# Editing a nanobody against a SUKH-3 immunity protein

A leucine sits on a helix of the SUKH-3 immunity protein, a member of a toxin-antitoxin system, and offers its greasy side chain to an approaching binder. The site around it includes an isoleucine, several glycines with accessible backbone, and a loop carrying both positive and negative charge.

The target sequence: MSRLAQHLARIDVLRVRAFPHQRTEEADVVSGPGYHLAELARSEGFWGDDGTARAGLGEEYEAECGALSTLLSARWGEPQLLGMGGALIRGTEGEEIPEPWRELSGTTPYVELWRAEERWIAVAVTQRGPELPLQLLAAVTVNDPP

The starting nanobody: EVQLVESGGGLVQPGGSLTLSCAASGSIFPPRLMAWYRQAPGKKRELVAGIDVGGWPFYMDSVKGRFTISRDNAKNSVYLQMNSLRAEDTAVYYCAAVEVAPSGRATLYWGQGTLVTVSS

Predicted complex (target, then binder):
């Protein structure tokens, strides 16, 4: 099964999986009330990198995200591009930002967003810090974008 | 440590225009988010507009269509083009920058402010 087929299969499972009442963590999935947040891919970290490895892997992760976006768009239509900066700053001002949007706001400037029946699907390439791994994340949630 | 320097404030007539500028220094990388806040006399400081490192802007409702935020990541600078200015836009305008640590902790950095007065 190709990597893209595996990503789609993972999202399809999460589209129908019940949401737990409390935050739960599996190896590749964090879930809670109204959301699942899955790590579809993860790079190594960039300790001691002069920027070269990060730039190359960044391009690879963006390409994989783009390919996934194309497949999702074939099913659910063109995505909305949702900027996360508003959520980020509202959170710093003390507003409660629902998951998964709070987490995404801290790790990516924007997400691609689809409405898939009763649930939102979001994907993004994220990174928590310059020396930390890149991640390809997918969120499946009933919580409205903030 | 990020340091912010605003410029471009001044006196302008209603209906006029101004461009505010803010340069960030003390960091090798562009801040995750740059924003403009304002504080009118006797009021709380409020967000006006912000823009992410990727160029994605957002605005408070009262300035949509009149103000445009932009940024130049190579210069670590953010700009606010203010058109169709009204008396209620009179305020000290503050540049802000947000950095997010790997822990998820956000840190805000503030400039010293630049005064905009809209008056006949």
């Amino acid at each position: 099964m190709s990597r893209l087929a595996q990503h789609l299969a993972r999202i399809d499972v999460l589209r129908v999986r019940a949401f737990p009442h409390q935050r739960t963590e599996e190896a590749d999935v964090v879930s809670g009330p109204g959301y699942h947040l899955a790590e579809l891919a993860r790079s190594e970290g960039f300790w001691g990198d002069d920027g070269t490895a990060r730039a190359g892997l960044g391009e690879e992760y963006e390409a994989e995200c783009g390919a996934l976006s194309t497949l999702l768009s074939a099913r659910w239509g063109e995505p909305q591009l949702l900027g996360m900066g508003g959520a980020l700053i509202r959170g710093t001002e003390g507003e409660e930002i629902p998951e998964p949007w709070r987490e995404l706001s801290g790790t990516t400037p924007y997400v691609e967003l689809w409405r898939a029946e009763e649930r939102w699907i979001a994907v993004a390439v994220t990174q928590r810090g310059p020396e930390l791994p890149l991640q390809l994340l997918a969120a499946v949630t009933v919580n409205d974008p903030p | 440590e990020v340091q912010l320097v605003e410029s471009g404030g001044g006196l302008v007539q209603p209906g006029g225009s101004l461009t505010l500028s803010c340069a960030a220094s003390g960091s090798i990388f562009p801040p995750r988010l740059m924003a403009w806040y304002r504080q009118a006399p006797g009021k709380k400081r409020e967000l006006v507009a912000g823009i992410d490192v990727g160029g994605w802007p957002f605005y408070m409702d009262s300035v949509k269509g009149r103000f445009t935020i932009s940024r130049d990541n190579a210069k670590n600078s953010v700009y606010l083009q203010m058109n169709s200015l009204r008396a209620e836009d009179t305020a000290v305008y503050y540049c802000a920058a947000v950095e997010v640590a790997p822990s998820g902790r956000a840190t805000l950095y503030w400039g010293q402010g630049t005064l905009v007065t809209v008056s006949s």

Every structure and outcome here was predicted by computation, and nothing rests on a binding measurement. Residues are numbered sequentially along each chain, not by an antibody scheme.

In the starting model, the binder's Arg32 and Val100 lay against that leucine, Leu88, while its Leu33, Tyr37, Leu47 and Phe58 gathered around target Ile89. In each round, a script edited the best design so far, called the reference. Edits were carried forward only when the variant ranked higher.

## Round 1: Arg32Ala

Arg32Ala, in the binder's CDR1 loop, ranked far lower than the starting design. The arginine had rested on target Leu88 and hydrogen-bonded to the backbone of Ser105 and Thr108. With alanine, the nanobody could not be placed reliably, probably because a methyl group offers neither the reach nor the hydrogen bonds.

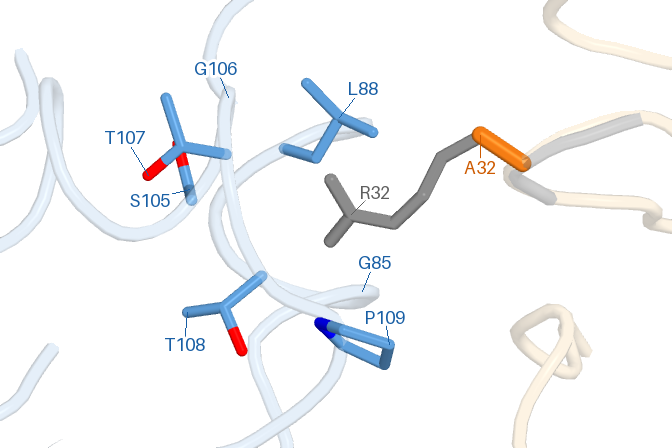
Arg32Ala laid onto the earlier pose near target Leu88, Ser105 and Thr108, with the old side chain gray, the new one orange and target residues blue. Throughout, dashed lines are the polar contacts of just the one model drawn; only those that persist from model to model count as bonds in the text.

## Round 2: Arg32Lys

Arg32Lys also ranked far lower. Lysine kept the positive charge and much of the length, yet no dependable binding arrangement emerged. Charge alone was apparently not enough: arginine's broad, flat tip may have bridged the target backbone in a way that lysine's small amine could not.

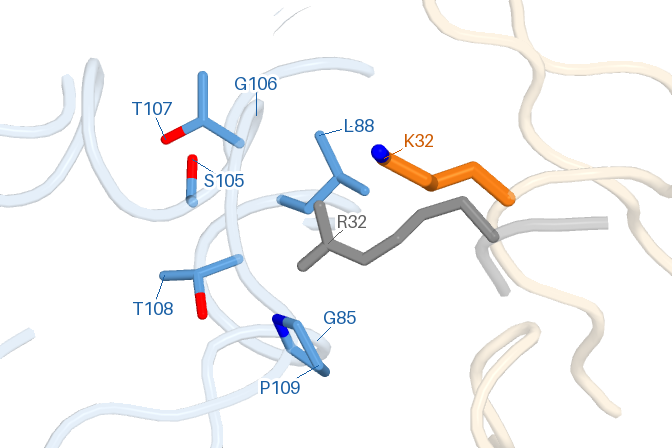
Arg32Lys beside target Leu88 and the stretch from Ser105 to Pro109.

## Round 3: Asp52His

Asp52His, in CDR2, ranked higher and became the reference. The aspartate had hydrogen-bonded to the backbone of target Gly85 and touched Pro109. Histidine gave up that bond and laid its ring against Thr108 and Pro109.

Other contacts shifted too. Binder Phe29 gained contact with target Glu131, while binder Arg32 left Leu88, Ser105 and Thr108 to bond with the backbone of Gly106 and Arg128. A ring may suit the surface by the proline better than a carboxylate, although the wider rearrangement could also account for the gain.

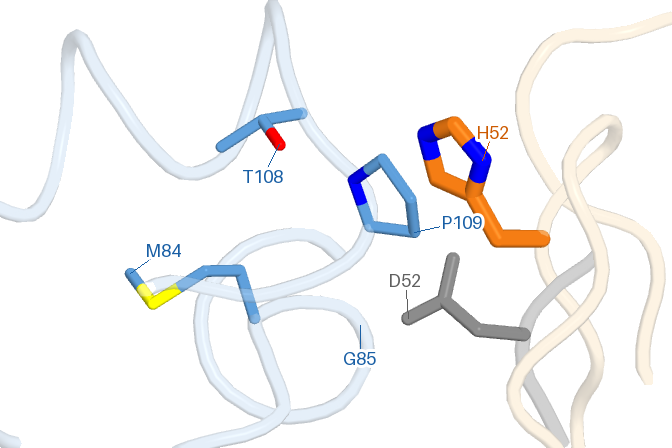
Asp52His with target Gly85, Thr108 and Pro109.

## Round 4: Val100Asp

With Val100Asp in CDR3, the design ranked far lower than the new reference. Valine had nestled against target Leu88 and Gly106, whereas the aspartate variant had no convincing placement. Burying a charge against a leucine means shedding water with little in return, which was the likely problem.

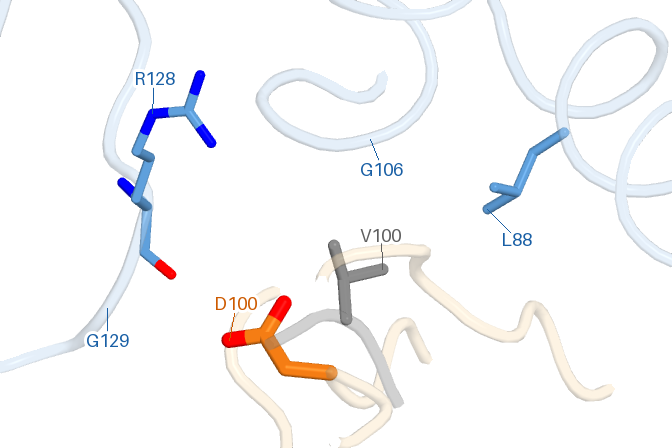
Val100Asp among target Leu88, Gly106 and Arg128.

## Round 5: Arg32Phe/Phe58Leu

Arg32Phe/Phe58Leu ranked far lower, and its position on the target was uncertain. Phenylalanine's side chain could not replace the hydrogen bonds from binder Arg32 to the backbone of target Gly106 and Arg128. In CDR2, leucine removed the flat ring that had covered target Gly85 and Gly86. Either loss, or both, could have been responsible.

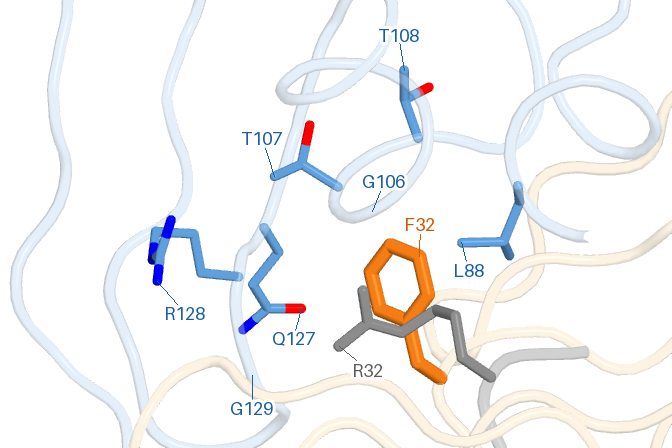
Arg32Phe near target Leu88, Gly106 and Arg128.

## Round 6: Arg32Tyr/Trp56Tyr

The pair Arg32Tyr/Trp56Tyr ranked higher, and both edits joined His52 in the reference. Tyr32 settled against target Leu88, Gly106 and Thr107 and hydrogen-bonded to the backbone of Ser105, Thr107 and Thr108. In CDR2, the smaller Tyr56 kept the tryptophan's contacts with target Pro109 and Tyr110 but no longer reached Leu81 or Gly83. Binder Leu33 also lost touch with target Gly85, and His52 with Thr108.

Like the starting arginine, tyrosine combined a flat surface with a hydrogen-bonding tip, a pairing that alanine, lysine and phenylalanine lack. That is a plausible reason for the gain, but Trp56Tyr may have contributed as well.

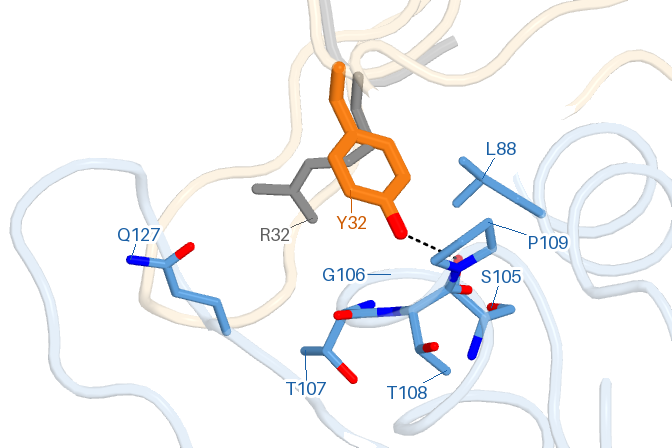
Arg32Tyr with target Leu88 and the segment from Ser105 to Pro109.

## Round 7: Val98Ile

Val98Ile, in CDR3, ranked lower and was set aside. Isoleucine touched the same target residues as valine, Leu88 and Thr92. The losses lay elsewhere: the binder's framework Tyr37 lost its contact with target Ile89 and its hydrogen bond to Glu93, and the backbone of binder Pro102 lost its bond to Arg128. The extra carbon may have nudged this version of the interface out of register.

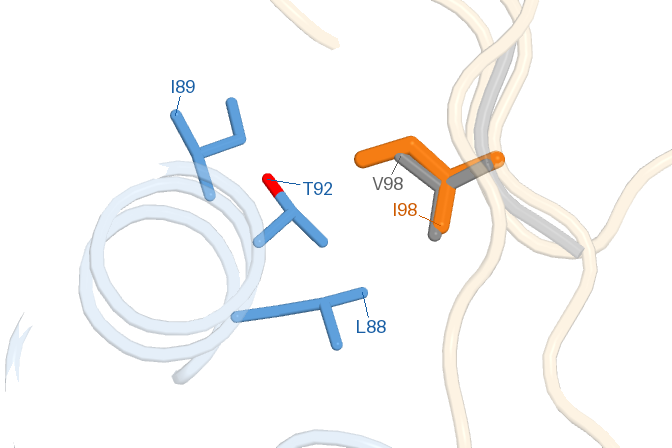
Val98Ile facing target Leu88, Ile89 and Thr92.

## Round 8: Ile28Thr

Ile28Thr ranked about level with the reference, which stayed as it was. Neither side chain at this CDR1 position made lasting contact with the target, so trading a greasy group for a polar one presumably left the interface with little to respond to.

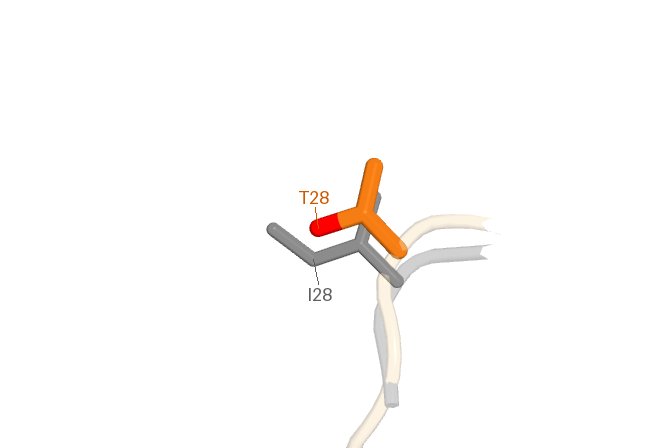
Ile28Thr, with no target residue near enough to be drawn.

## Round 9: Val98Ile/Val100Thr/Leu108Thr

The CDR3 combination Val98Ile/Val100Thr/Leu108Thr ranked far lower. Ile98 only grazed target Leu88, Ile89 and Thr92, and Thr100 kept Leu88 but lost Gly106. The binder's new Thr108 hardly reached target Thr92, on which the leucine had rested. Binder Tyr32 also lost its bond to the Ser105 backbone. Together, the edits seem to have loosened the nonpolar cover over the target helix.

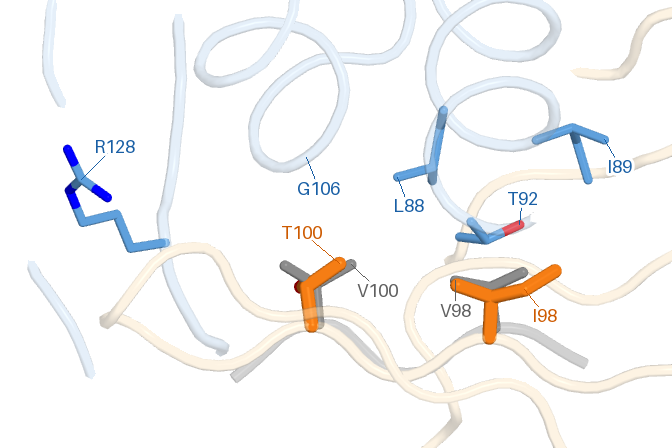
Val100Thr and Val98Ile near target Leu88, Thr92 and Gly106.

## Round 10: Ile28Ser/Phe29Thr/Thr107Lys

Ile28Ser/Phe29Thr/Thr107Lys likewise ranked far lower. Binder positions 28 and 107 had no persistent target contact before or after. Phe29, however, had leaned on target Pro130 and Glu131, and threonine held neither. Binder Leu33 regained contact with target Gly85. The missing ring was the most visible loss, though this round could not separate the edits.

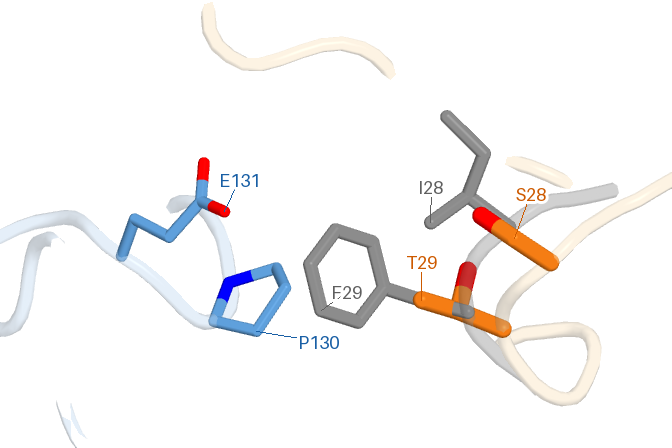
Phe29Thr and Ile28Ser with target Pro130 and Glu131.

## Round 11: Phe29Thr

On its own, Phe29Thr ranked lower. Contact with target Pro130 and Glu131 vanished again, and binder Tyr32 lost its bond to the Ser105 backbone. Aromatic rings often stack well on proline, and threonine was probably too short to substitute. The drop was smaller than in round 10, suggesting that the other edits there added a cost that the contacts did not explain.

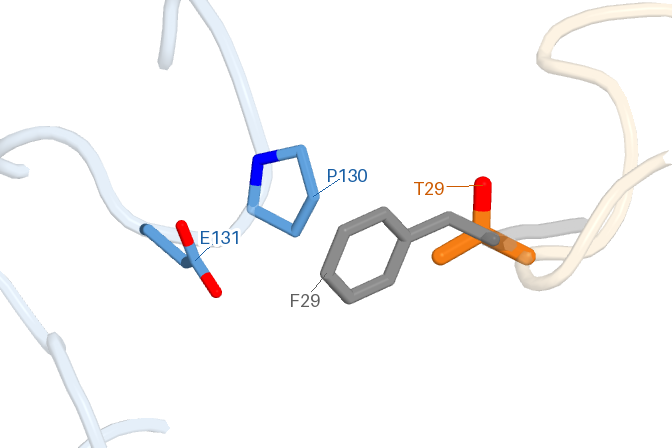
Phe29Thr opposite target Pro130 and Glu131.

## Round 12: Leu33Tyr/Phe58Tyr/Pro102Trp

Leu33Tyr/Phe58Tyr/Pro102Trp, spanning all three CDRs, ranked far lower and gave no trustworthy model of the complex. In the reference, Leu33 had touched target Leu88 and Ile89, and Phe58 had covered Gly85 and Ile89. Pro102 had sat against target Leu132, with its backbone bonded to Arg128. Each replacement was larger, so crowding is a reasonable guess, but no single edit can be blamed.

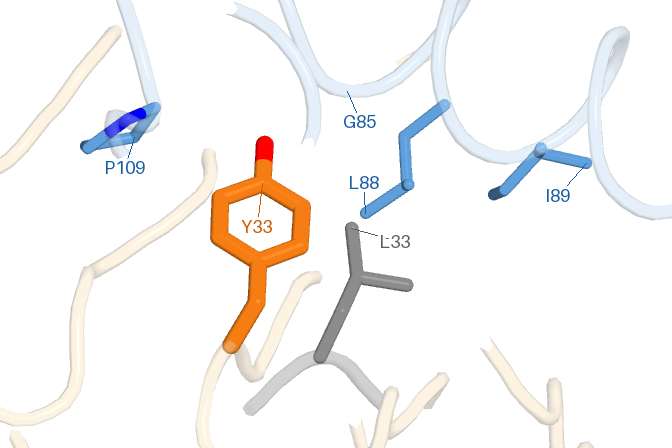
Leu33Tyr beside target Gly85, Leu88 and Ile89.

## Round 13: Tyr32Arg/Gly104Asp/Ala106Leu

The variant carrying Tyr32Arg/Gly104Asp/Ala106Leu ranked far lower. In CDR3, where the old residues had only skimmed the target, Asp104 formed a salt bridge with target Arg128 and Leu106 met Leu88 and Thr92. The restored Arg32 bonded to the Gly106 and Arg128 backbone, without tyrosine's snug fit against Leu88.

Binder Leu33 and Leu47 both lost target Ile89, and Phe29 lost Glu131, although new contacts appeared with target Gly85, Gly86 and Glu93. The losses apparently outweighed the additions, salt bridge included.

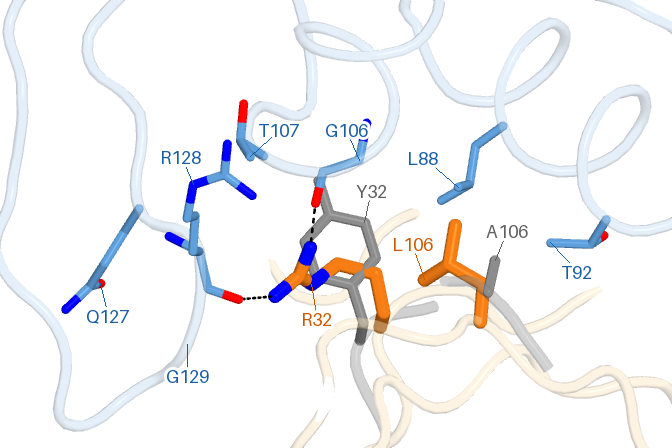
Tyr32Arg and Ala106Leu with target Leu88, Thr92, Gly106 and Arg128.

## Round 14: Phe29Glu/Val100Gln/Ser103Tyr

Phe29Glu/Val100Gln/Ser103Tyr came out far lower in the ranking. Glu29 still touched target Pro130 but brought its negative charge close to Glu131. Gln100 exchanged valine's nonpolar contacts for hydrogen bonds to the backbone of target Gly106 and Gln127, and the backbone of Tyr103 bonded to target Arg102.

Meanwhile, binder Tyr37 gained contact with target Glu93, but Tyr32 lost its Ser105 bond and its packing against Thr107, and Pro102 lost its bond to Arg128. Charge repulsion and a less covered Leu88 may both have hurt.

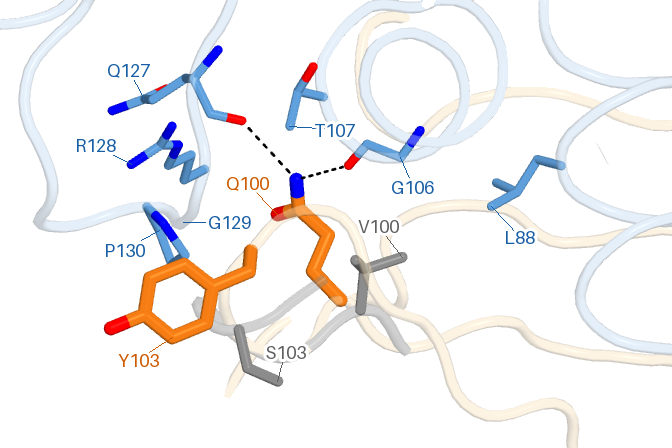
Val100Gln and Ser103Tyr near target Leu88, Gly106, Gln127 and Arg128.

## Round 15: Ile28Thr/Val98Ile/Ala106Arg

Ile28Thr/Val98Ile/Ala106Arg ranked higher, and all three edits were kept. Where alanine had merely brushed target Leu88 and Thr92, Arg106 lay against both. It also hydrogen-bonded to target Ser105 and the backbone of Arg102, despite the latter's nearby positive charge. Binder Thr28 made no lasting contact, Ile98 kept Leu88 and Thr92, and Val100 lost its contact with Leu88.

Against the same reference, Ile28Thr alone had changed little and Val98Ile alone had ranked lower. That points to Ala106Arg as the likely source of the gain, though it was never tested alone and the edits may have worked together.

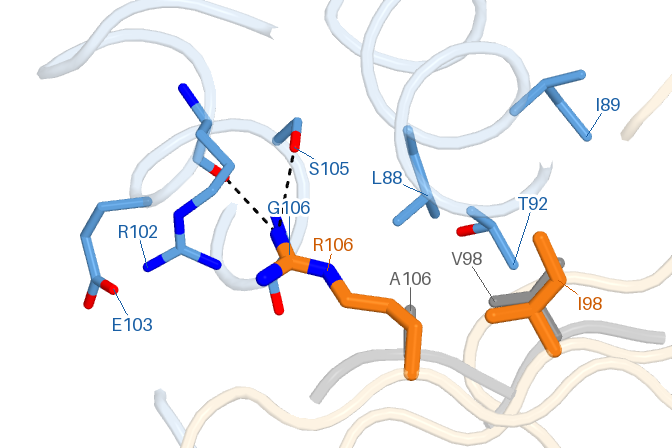
Ala106Arg and Val98Ile with target Leu88, Thr92, Arg102 and Ser105.

## The final design

The round 15 design was the best overall. It ranked far higher than the start, with a confidently predicted interface, and carried Ile28Thr/Arg32Tyr/Asp52His/Trp56Tyr/Val98Ile/Ala106Arg.

Its sequence: EVQLVESGGGLVQPGGSLTLSCAASGSTFPPYLMAWYRQAPGKKRELVAGIHVGGYPFYMDSVKGRFTISRDNAKNSVYLQMNSLRAEDTAVYYCAAIEVAPSGRRTLYWGQGTLVTVSS

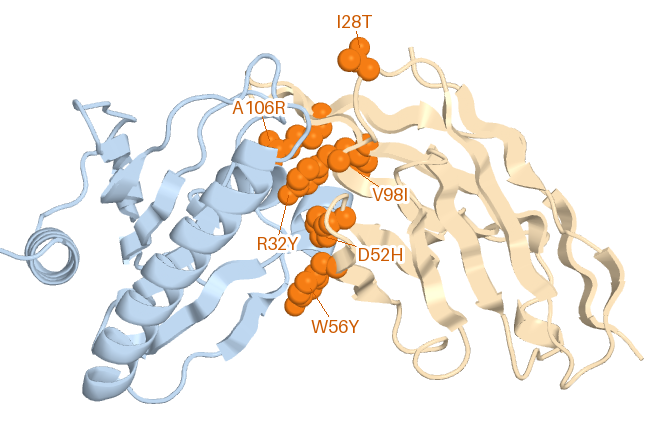
The whole final complex, with the target pale blue, the binder pale orange and side chains that differ from the start as orange spheres.

## What this target wants from a binder

The predictions favored nonpolar cover over target Leu88, Ile89 and Thr92, supplied by binder Leu33, Leu47, Phe58 and Ile98, with Tyr37 bonding to nearby Glu93. At binder positions 32 and 106, they favored side chains that could both lie against Leu88 and hydrogen-bond to the target backbone, here tyrosine and arginine respectively. Rings were preferred beside the target's prolines: Phe29 at Pro130, and His52 and Tyr56 at Pro109. Binder position 100 did best as a compact, nonpolar valine.

The predictions argued against alanine or lysine at binder position 32, aspartate at 100 and losing the ring at 29. Enlarging positions 33, 58 and 102 together also fared poorly. More broadly, designs that gained a salt bridge or hydrogen bonds while giving up packing across several positions ranked far lower, so the predictions favored adding polar contacts while keeping the helix around Leu88 covered.